# Nanobody design against a Zhongshania HPt domain protein

The nanobody covers a largely nonpolar patch on an HPt domain-containing protein from Zhongshania. The patch is made of a helix near the target's N terminus, a helix from the middle of the chain and a loop near the C terminus. All structures and binding outcomes here come from computation, and none has been measured.

Target sequence: MSQNNKHTPESIDAQLAELQKGYISKLSEKLQAIMVLWNTYTANKNDADELHKLYRAVHSVAGTSAMLNITEVHQICAEIELILLQMLNPEADEISDHTKLHQLFSQLQILRSNHDFKAMPINLNEHLS

Starting nanobody (VHH, 118 residues): QVQLQESGGGLVQAGGSLRLSCAGSGRTSGIGSMAWFRQAPGKEREFVSSIFLGLGVTVYRDSVKGRFTIARDNAANAVYLQMNSLKPEDTAVYYCAAKDSRTLDNYWGQGTQVTVSS

In silico complex, binder last:
Amino acid sequence: MSQNNKHTPESIDAQLAELQKGYISKLSEKLQAIMVLWNTYTANKNDADELHKLYRAVHSVAGTSAMLNITEVHQICAEIELILLQMLNPEADEISDHTKLHQLFSQLQILRSNHDFKAMPINLNEHLS
Amino acid sequence: QVQLQESGGGLVQAGGSLRLSCAGSGRTSGIGSMAWFRQAPGKEREFVSSIFLGLGVTVYRDSVKGRFTIARDNAANAVYLQMNSLKPEDTAVYYCAAKDSRTLDNYWGQGTQVTVSS
């Protein structure tokens, strides 16, 4: 039986929902990996390589969560990402936001522990227009 | 700012193939997805296909599934649309679009004409 071929909003919506579901199914593991990187960095806080690893992991989750409308994870990870980016810039303000980072990572762990990964529907006309 | 440039459009007979390319320039490091839309004369712009770059996952309009393939060019910041088994109904201006994953800003190319003759 063929799909409805007059227009494809429902078929596209189903593809997007399946994509969100697949991402969410792996998100707890991704957040745990970020927490490990954060703990490693704080144990070796002068190590630029560990900071870059942490930044890349957070950047990836922030970006994918934004694109897939996993709003709360995106919002927290975007705040973390901005602070980490400042820390990576040698010409930027030398002020450390480690207190703020601890707070943000704690919020992220609460989301992970509760498996509270809300996904808002994606509308490609609004998402890309 | 991101600038997108489509190429590869043209005139082809029904059943033929074309490959569209979309090259991005400027601040492209934050682009999280890229897509193709098309607009035929007198019709609304319609979604054709997209790729979510971080996951490598693709989405297709049902009428093009199995005939069109969107893929990332290995030379980063570019995607292509391989169009096979073209039909006169595929005649349109094809637009490349991109979305920044951080700012959520949208960017559009100028479009490339695809004409499929019977």
């Amino acid at each position: 039986m063929s799909q409805n071929n007059k227009h494809t909003p429902e078929s596209i919506d189903a593809q997007l929902a399946e994509l969100q579901k697949g991402y969410i199914s792996k998100l707890s593991e991704k957040l745990q990996a970020i927490m490990v990187l954060w703990n490693t960095y704080t144990a070796n806080k002068n190590d630029a390589d560990e900071l870059h690893k942490l930044y890349r992991a957070v950047h990836s989750v922030a970006g994918t969560s934004a694109m897939l409308n996993i709003t709360e994870v995106h919002q927290i990870c975007a705040e973390i990402e901005l602070i980490l980016l400042q820390m990576l810039n040698p010409e930027a303000d030398e002020i450390s936001d480690h207190t703020k980072l601890h707070q943000l990572f704690s919020q992220l762990q609460i989301l992970r522990s509760n498996h509270d990964f809300k996904a808002m529907p994606i509308n490609l006309n609004e998402h890309l227009s | 700012q991101v600038q997108l440039q489509e190429s590869g459009g043209g005139l082809v007979q029904a059943g033929g193939s074309l490959r569209l390319s979309c090259a991005g320039s400027g601040r492209t490091s934050g682009i999280g997805s890229m897509a193709w839309f098309r607009q035929a004369p007198g019709k609304e712009r319609e979604f054709v296909s997209s790729i979510f770059l971080g996951l490598g996952v693709t989405v297709y309009r049902d009428s093009v599934k199995g005939r069109f393939t969107i893929a990332r060019d290995n030379a980063a910041n570019a995607v292509y649309l391989q169009m096979n088994s073209l039909k006169p109904e595929d005649t349109a201006v094809y637009y490349c679009a991109a979305k920044d994953s951080r700012t959520l800003d949208n960017y559009w190319g100028q479009g490339t004409q695809v004409t499929v003759s019977s």

Residues are numbered sequentially along each chain, not by an antibody scheme. In the starting design, CDR2 residue F52 sits among target L16, L19, M67 and L68, while CDR3 residues K99 and S101 also lie against target M67. The framework takes part too: binder F47 meets target I12 and L124, and binder F37 and W108 meet target L128. Each variant is compared with its parent, the best design up to that point.

## 1. V57E and K99S

Together, V57E and K99S appear to impair predicted binding severely. In the parent, V57 of CDR2 rests on target L19, and K99 of CDR3 lies against target M67 and H127. The variant has no reliable pose, so its contacts are unknown. A charge beside a leucine and the loss of lysine's long aliphatic stem are both plausible costs, but their effects cannot be separated. The starting design remains the parent.

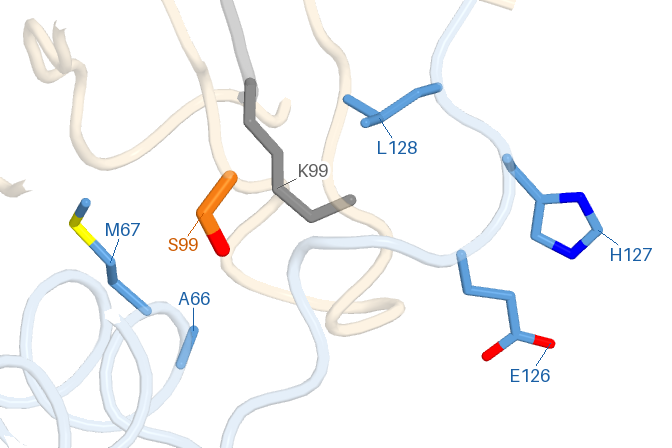
K99S with target A66, M67, E126, H127 and L128, showing the old side chain in gray, the new one in orange and target residues in blue. Each close-up shows one of several predicted models, with close polar atoms joined by dashes; the description keeps to bonds found in a majority of the models.

## 2. S101V and R102K

Modeling suggests that the CDR3 changes S101V and R102K greatly loosen binding relative to the parent. Binder S101 fits against target G63 and M67, whereas R102 only grazes target E81 and L82. The variant cannot be placed on the target with confidence. A branched valine may be too bulky so close to the helix, although the lysine could also contribute. Neither change is kept.

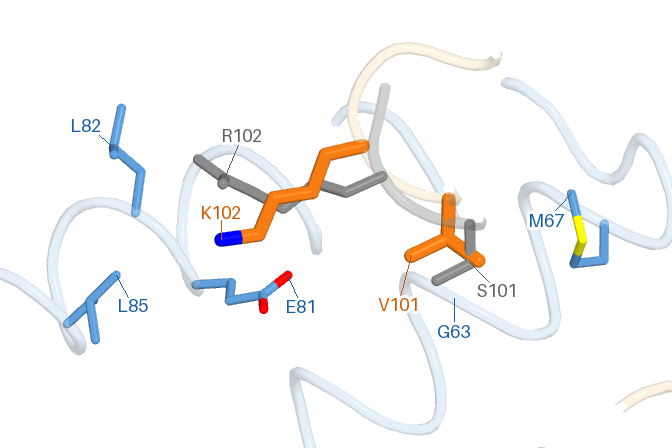
S101V and R102K with target G63, M67, E81, L82 and L85.

## 3. A97W

According to the model, A97W likely enhances binding. A97, at the base of CDR3, makes no consistent contact with the target, while the tryptophan just reaches target H127. The large ring may fill space beside the target's C-terminal loop or steady CDR3, but so light a contact does not fully explain the gain. A97W is carried forward.

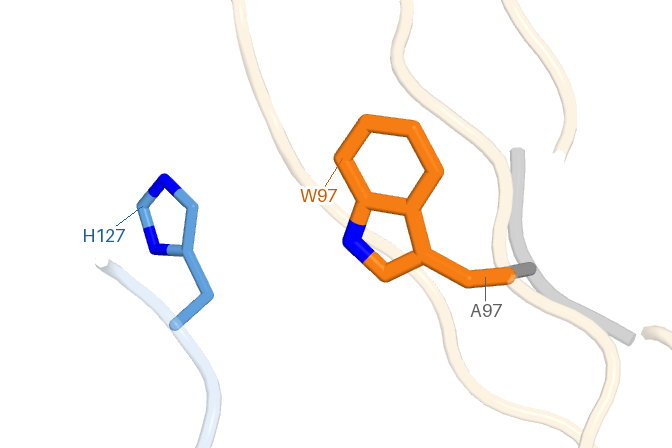
A97W with target H127.

## 4. V57I

V57I is predicted to weaken binding. Both valine and isoleucine at this CDR2 position rest on target L19, so the contacts offer no clear explanation. Valine may already fill the available room, leaving the extra carbon nothing useful to do. The parent keeps V57.

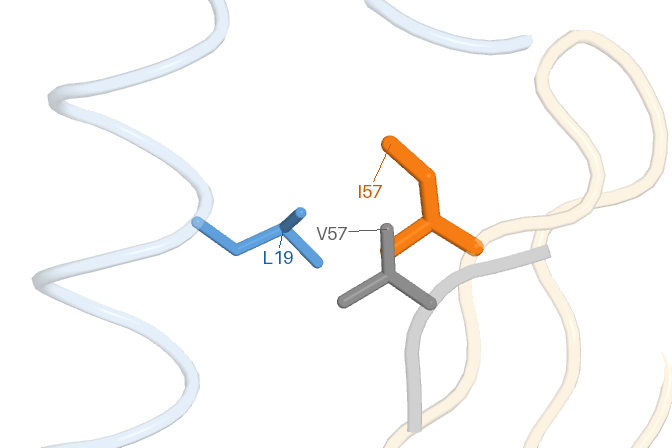
V57I with target L19.

## 5. L53W, V57I, W97A and R102K

The combination of L53W, V57I, W97A and R102K appears to impair modeled binding sharply. In the parent, L53 of CDR2 and R102 of CDR3 have no stable target partner, V57 meets target L19, and W97 brushes target H127. No dependable pose emerges for the variant.

V57I is already unfavorable alone, and W97A undoes an earlier gain, so the result says little about L53W or R102K. The parent is unchanged.

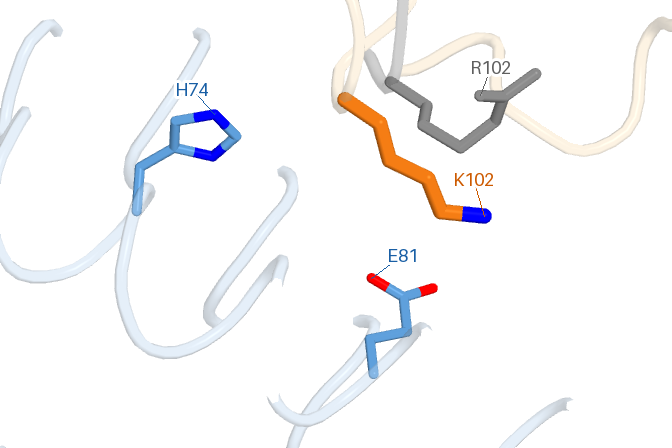
R102K with target H74 and E81.

## 6. G32M and N106Y

The modeled complex suggests that G32M with N106Y makes binding much looser than the parent's. In CDR1, G32 lightly touches target M67, and the methionine settles against target G63 instead. In CDR3, the tyrosine turns a glancing contact with target H127 into fuller packing.

Both larger side chains find a partner, so the contacts do not account for the loss. Replacing a flexible glycine may strain CDR1, or either bulky group may hinder the fit. Both changes are dropped.

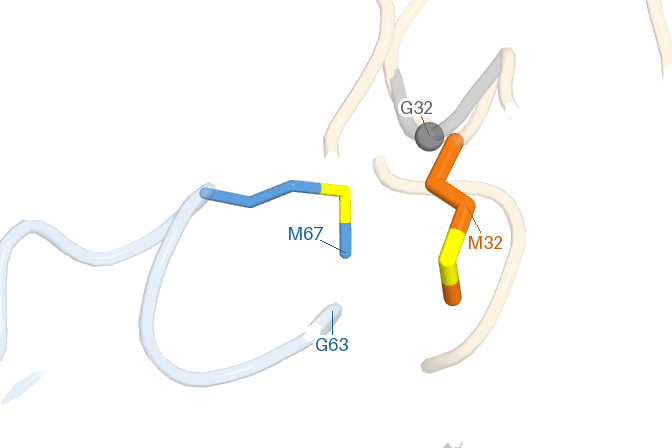
G32M with target G63 and M67.

## 7. G54Y and N106S

By the model's estimate, G54Y with N106S likely enhances binding. G54 of CDR2 has no lasting target contact, but the tyrosine lies across target G63, T64 and M67. In CDR3, S106 forms a hydrogen bond to target H127, which the parent's asparagine only skims.

A glycine in a helix, such as target G63, leaves a shallow surface that can suit an aromatic ring, and histidine is a good partner for a hydroxyl. Either contact could underlie the gain. Both changes join W97 in the new parent.

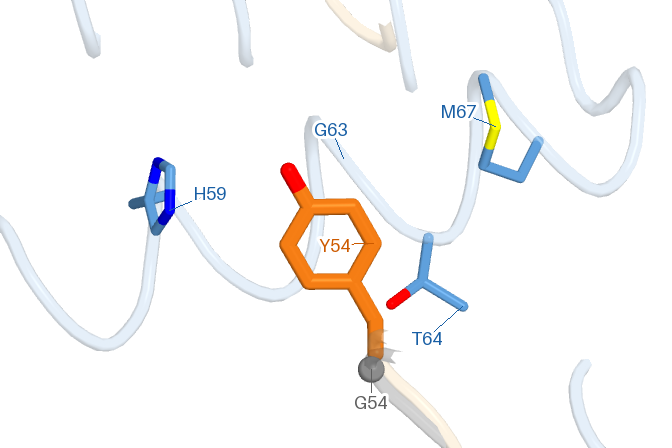
G54Y with target H59, G63, T64 and M67.

## 8. S101N

S101N greatly weakens predicted binding. The CDR3 serine sits against target G63 and M67, and the asparagine retains only G63. The disturbance extends to CDR2, where binder Y54 loses target G63 and T64, and binder L55 loses target L19.

This single change suggests that position 101 has little spare room, and that a longer side chain shifts the binder enough to spoil packing in another loop. S101 stays.

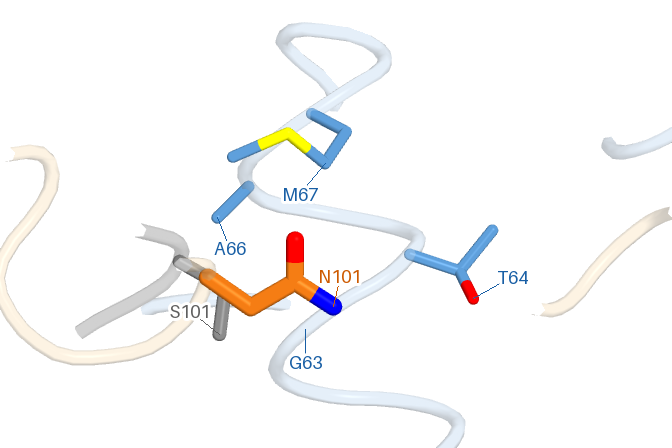
S101N with target G63, T64, A66 and M67.

## 9. L55D and S106N

L55D with S106N appears to impair computed binding severely. In the parent, L55 of CDR2 bridges target L19 and T64, and S106 of CDR3 hydrogen bonds to target H127. The variant's pose is too uncertain to read. Aspartate is a likely culprit, since removing water from a carboxylate beside a leucine is costly, but it is not tested alone. Neither change is adopted.

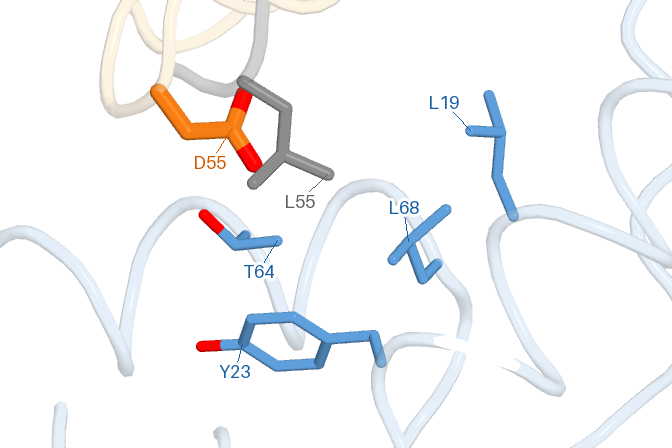
L55D with target L19, Y23, T64 and L68.

## 10. S33F

The modeled complex suggests that S33F loosens binding compared with the parent. S33 of CDR1 lies against target M67, and the phenylalanine keeps that contact while also reaching target L124. The wider contact does not explain the decline, though the ring may crowd the space between the target's helix and loop. The parent retains S33.

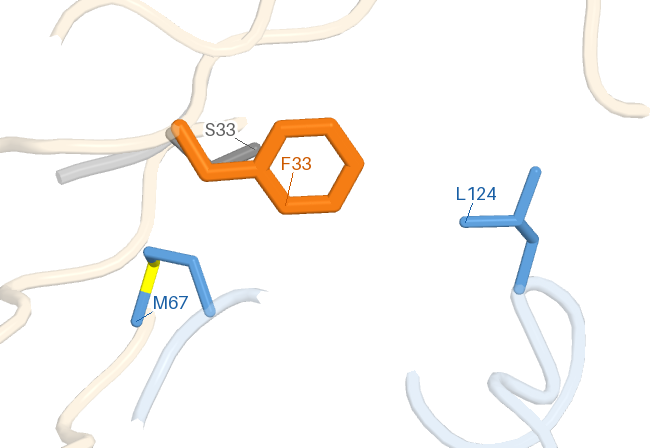
S33F with target M67 and L124.

## 11. S33T and L55D

According to the model, S33T with L55D likely diminishes binding by a wide margin. The parent's S33 meets target M67, and its L55 meets target L19 and T64, while the variant finds no trustworthy pose. L55D gives this same result with different companion changes, which adds to the suspicion that a charge is unwelcome here. The effect of S33T itself is unknown, and both changes are discarded.

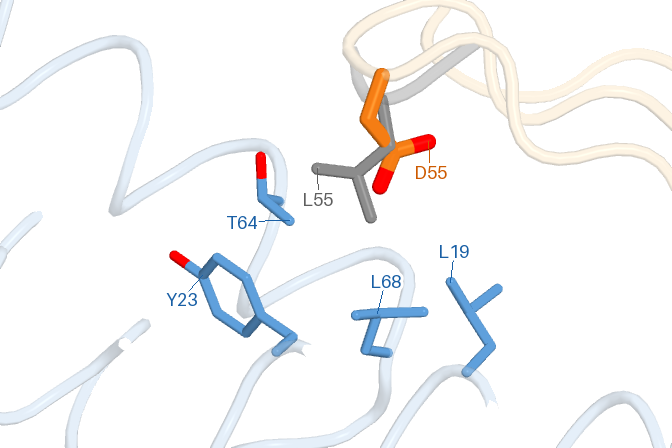
L55D with target L19, Y23, T64 and L68, with the variant laid onto the parent's pose.

## 12. S33N, L55V, T58A and S106N

Together, S33N, L55V, T58A and S106N are predicted to strengthen binding. In CDR1, N33 trades the serine's packing against target M67 for light contact with M67 and L124. In CDR2, V55 only brushes target L19, Y23 and T64, where leucine presses on L19 and T64. Binder position 58 grazes target Q15 both before and after.

Other contacts grow. The restored N106 of CDR3 keeps the hydrogen bond to target H127 and also packs against it, and the unchanged binder V59 gains target L16. Smaller CDR2 side chains may let the nanobody settle differently, but no single change can take the credit. This variant becomes the parent.

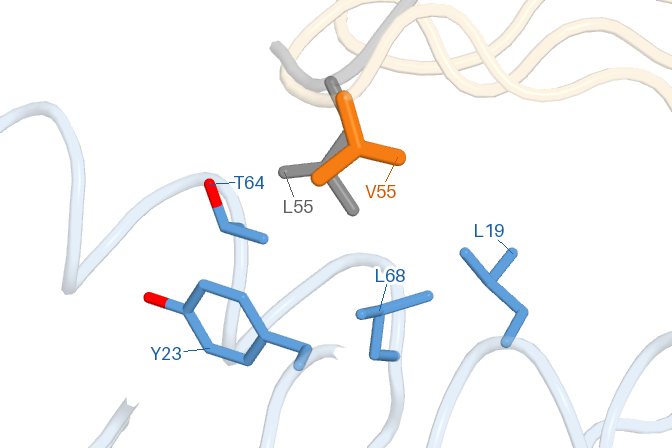
L55V with target L19, Y23, T64 and L68.

## 13. F52W

F52W appears to impair predicted binding heavily. F52 of CDR2 occupies the hydrophobic cluster of target L16, L19, M67 and L68. Tryptophan keeps these partners and adds target I122, so lost contacts are not the explanation. The pocket between the helices probably fits a phenyl ring better than the larger indole. F52 is retained.

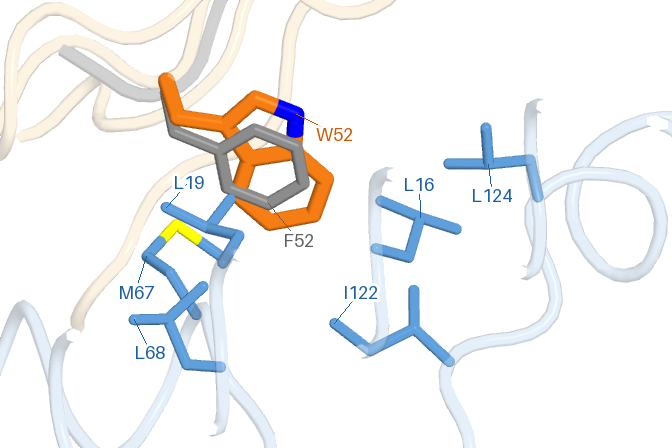
F52W with target L16, L19, M67, L68, I122 and L124.

## 14. V55S

The modeled complex suggests that V55S makes binding far looser than the parent's. The CDR2 valine lightly touches target L19, Y23 and T64, whereas serine grazes only L19. Farther away, framework D62 no longer packs against target S11.

Even with light contacts, position 55 seems to need a nonpolar side chain. That reading fits leucine and valine appearing in parents while the serine and aspartate variants fare poorly. V55 stays.

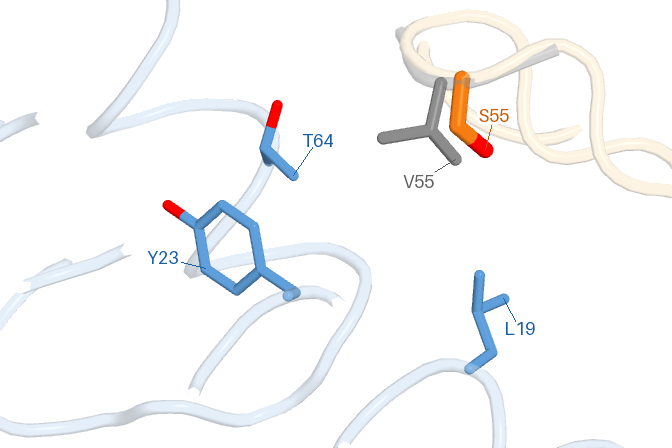
V55S with target L19, Y23 and T64.

## 15. S101I and N106T

From what the model says, the CDR3 changes S101I and N106T likely diminish binding greatly. I101 contacts target G63 and M67 just as serine does, while T106 stays against target H127 but loses the hydrogen bond. Target M67 also gains contact with binder V55 and loses it with binder K99.

Crowding at position 101 would agree with the valine and asparagine variants, although the missing hydrogen bond may matter too. Neither change is kept.

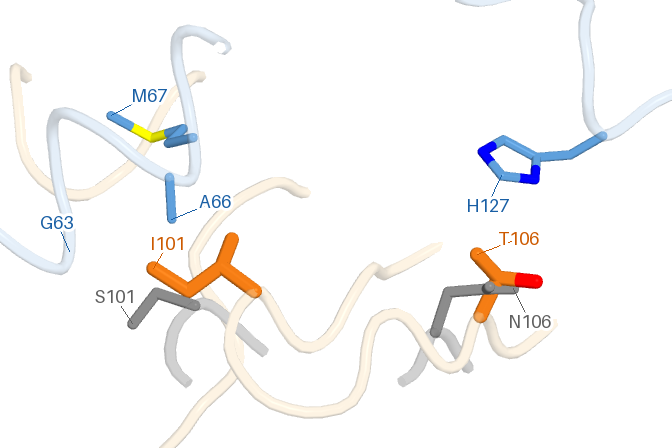
S101I and N106T with target G63, A66, M67 and H127.

## The resulting design

The best design is variant 12, which has a confidently modeled interface and is predicted to bind far better than the starting nanobody. It carries S33N, G54Y, L55V, T58A and A97W, with position 106 back at its original asparagine.

Final sequence: QVQLQESGGGLVQAGGSLRLSCAGSGRTSGIGNMAWFRQAPGKEREFVSSIFLYVGVAVYRDSVKGRFTIARDNAANAVYLQMNSLKPEDTAVYYCWAKDSRTLDNYWGQGTQVTVSS

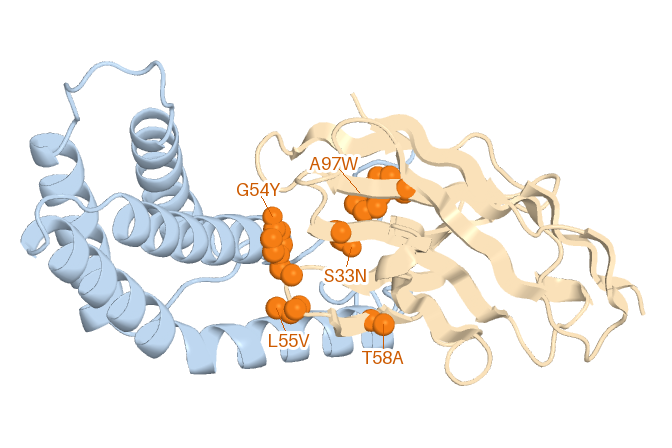
The whole final complex, with the target in pale blue, the binder in pale orange and side chains that differ from the start as orange spheres.

## What this target wants from a binder

The predictions favor closely fitted nonpolar side chains over the target's helices. Binder F52 is central, among target L16, L19, M67 and L68. Around it, binder V57 covers target L19, V59 meets target Q15 and L16, and position 55 suits an aliphatic residue. Over target G63, the favored design pairs a small S101 with an aromatic Y54, although the tyrosine's benefit is never isolated.

At the target's C-terminal loop, the predictions favor binder W97 beside target H127 and are consistent with a hydrogen-bonding residue at binder position 106. Binder K99 lies on target M67 and forms a salt bridge with target E126. The framework contacts are not varied: binder F37, R45 and W108 surround target L128, and binder F47 covers target I12 and L124. Hydrogen bonds join binder D62 to target S11 and the backbone of binder Y60 to target Q15.

Among binder changes, the predictions argue against tryptophan at 52, isoleucine at 57, phenylalanine at 33, larger side chains at 101, and polar or charged ones at 55. Added contact alone is a poor guide on this surface, since several bulkier variants touch more of the target yet are predicted to bind less well.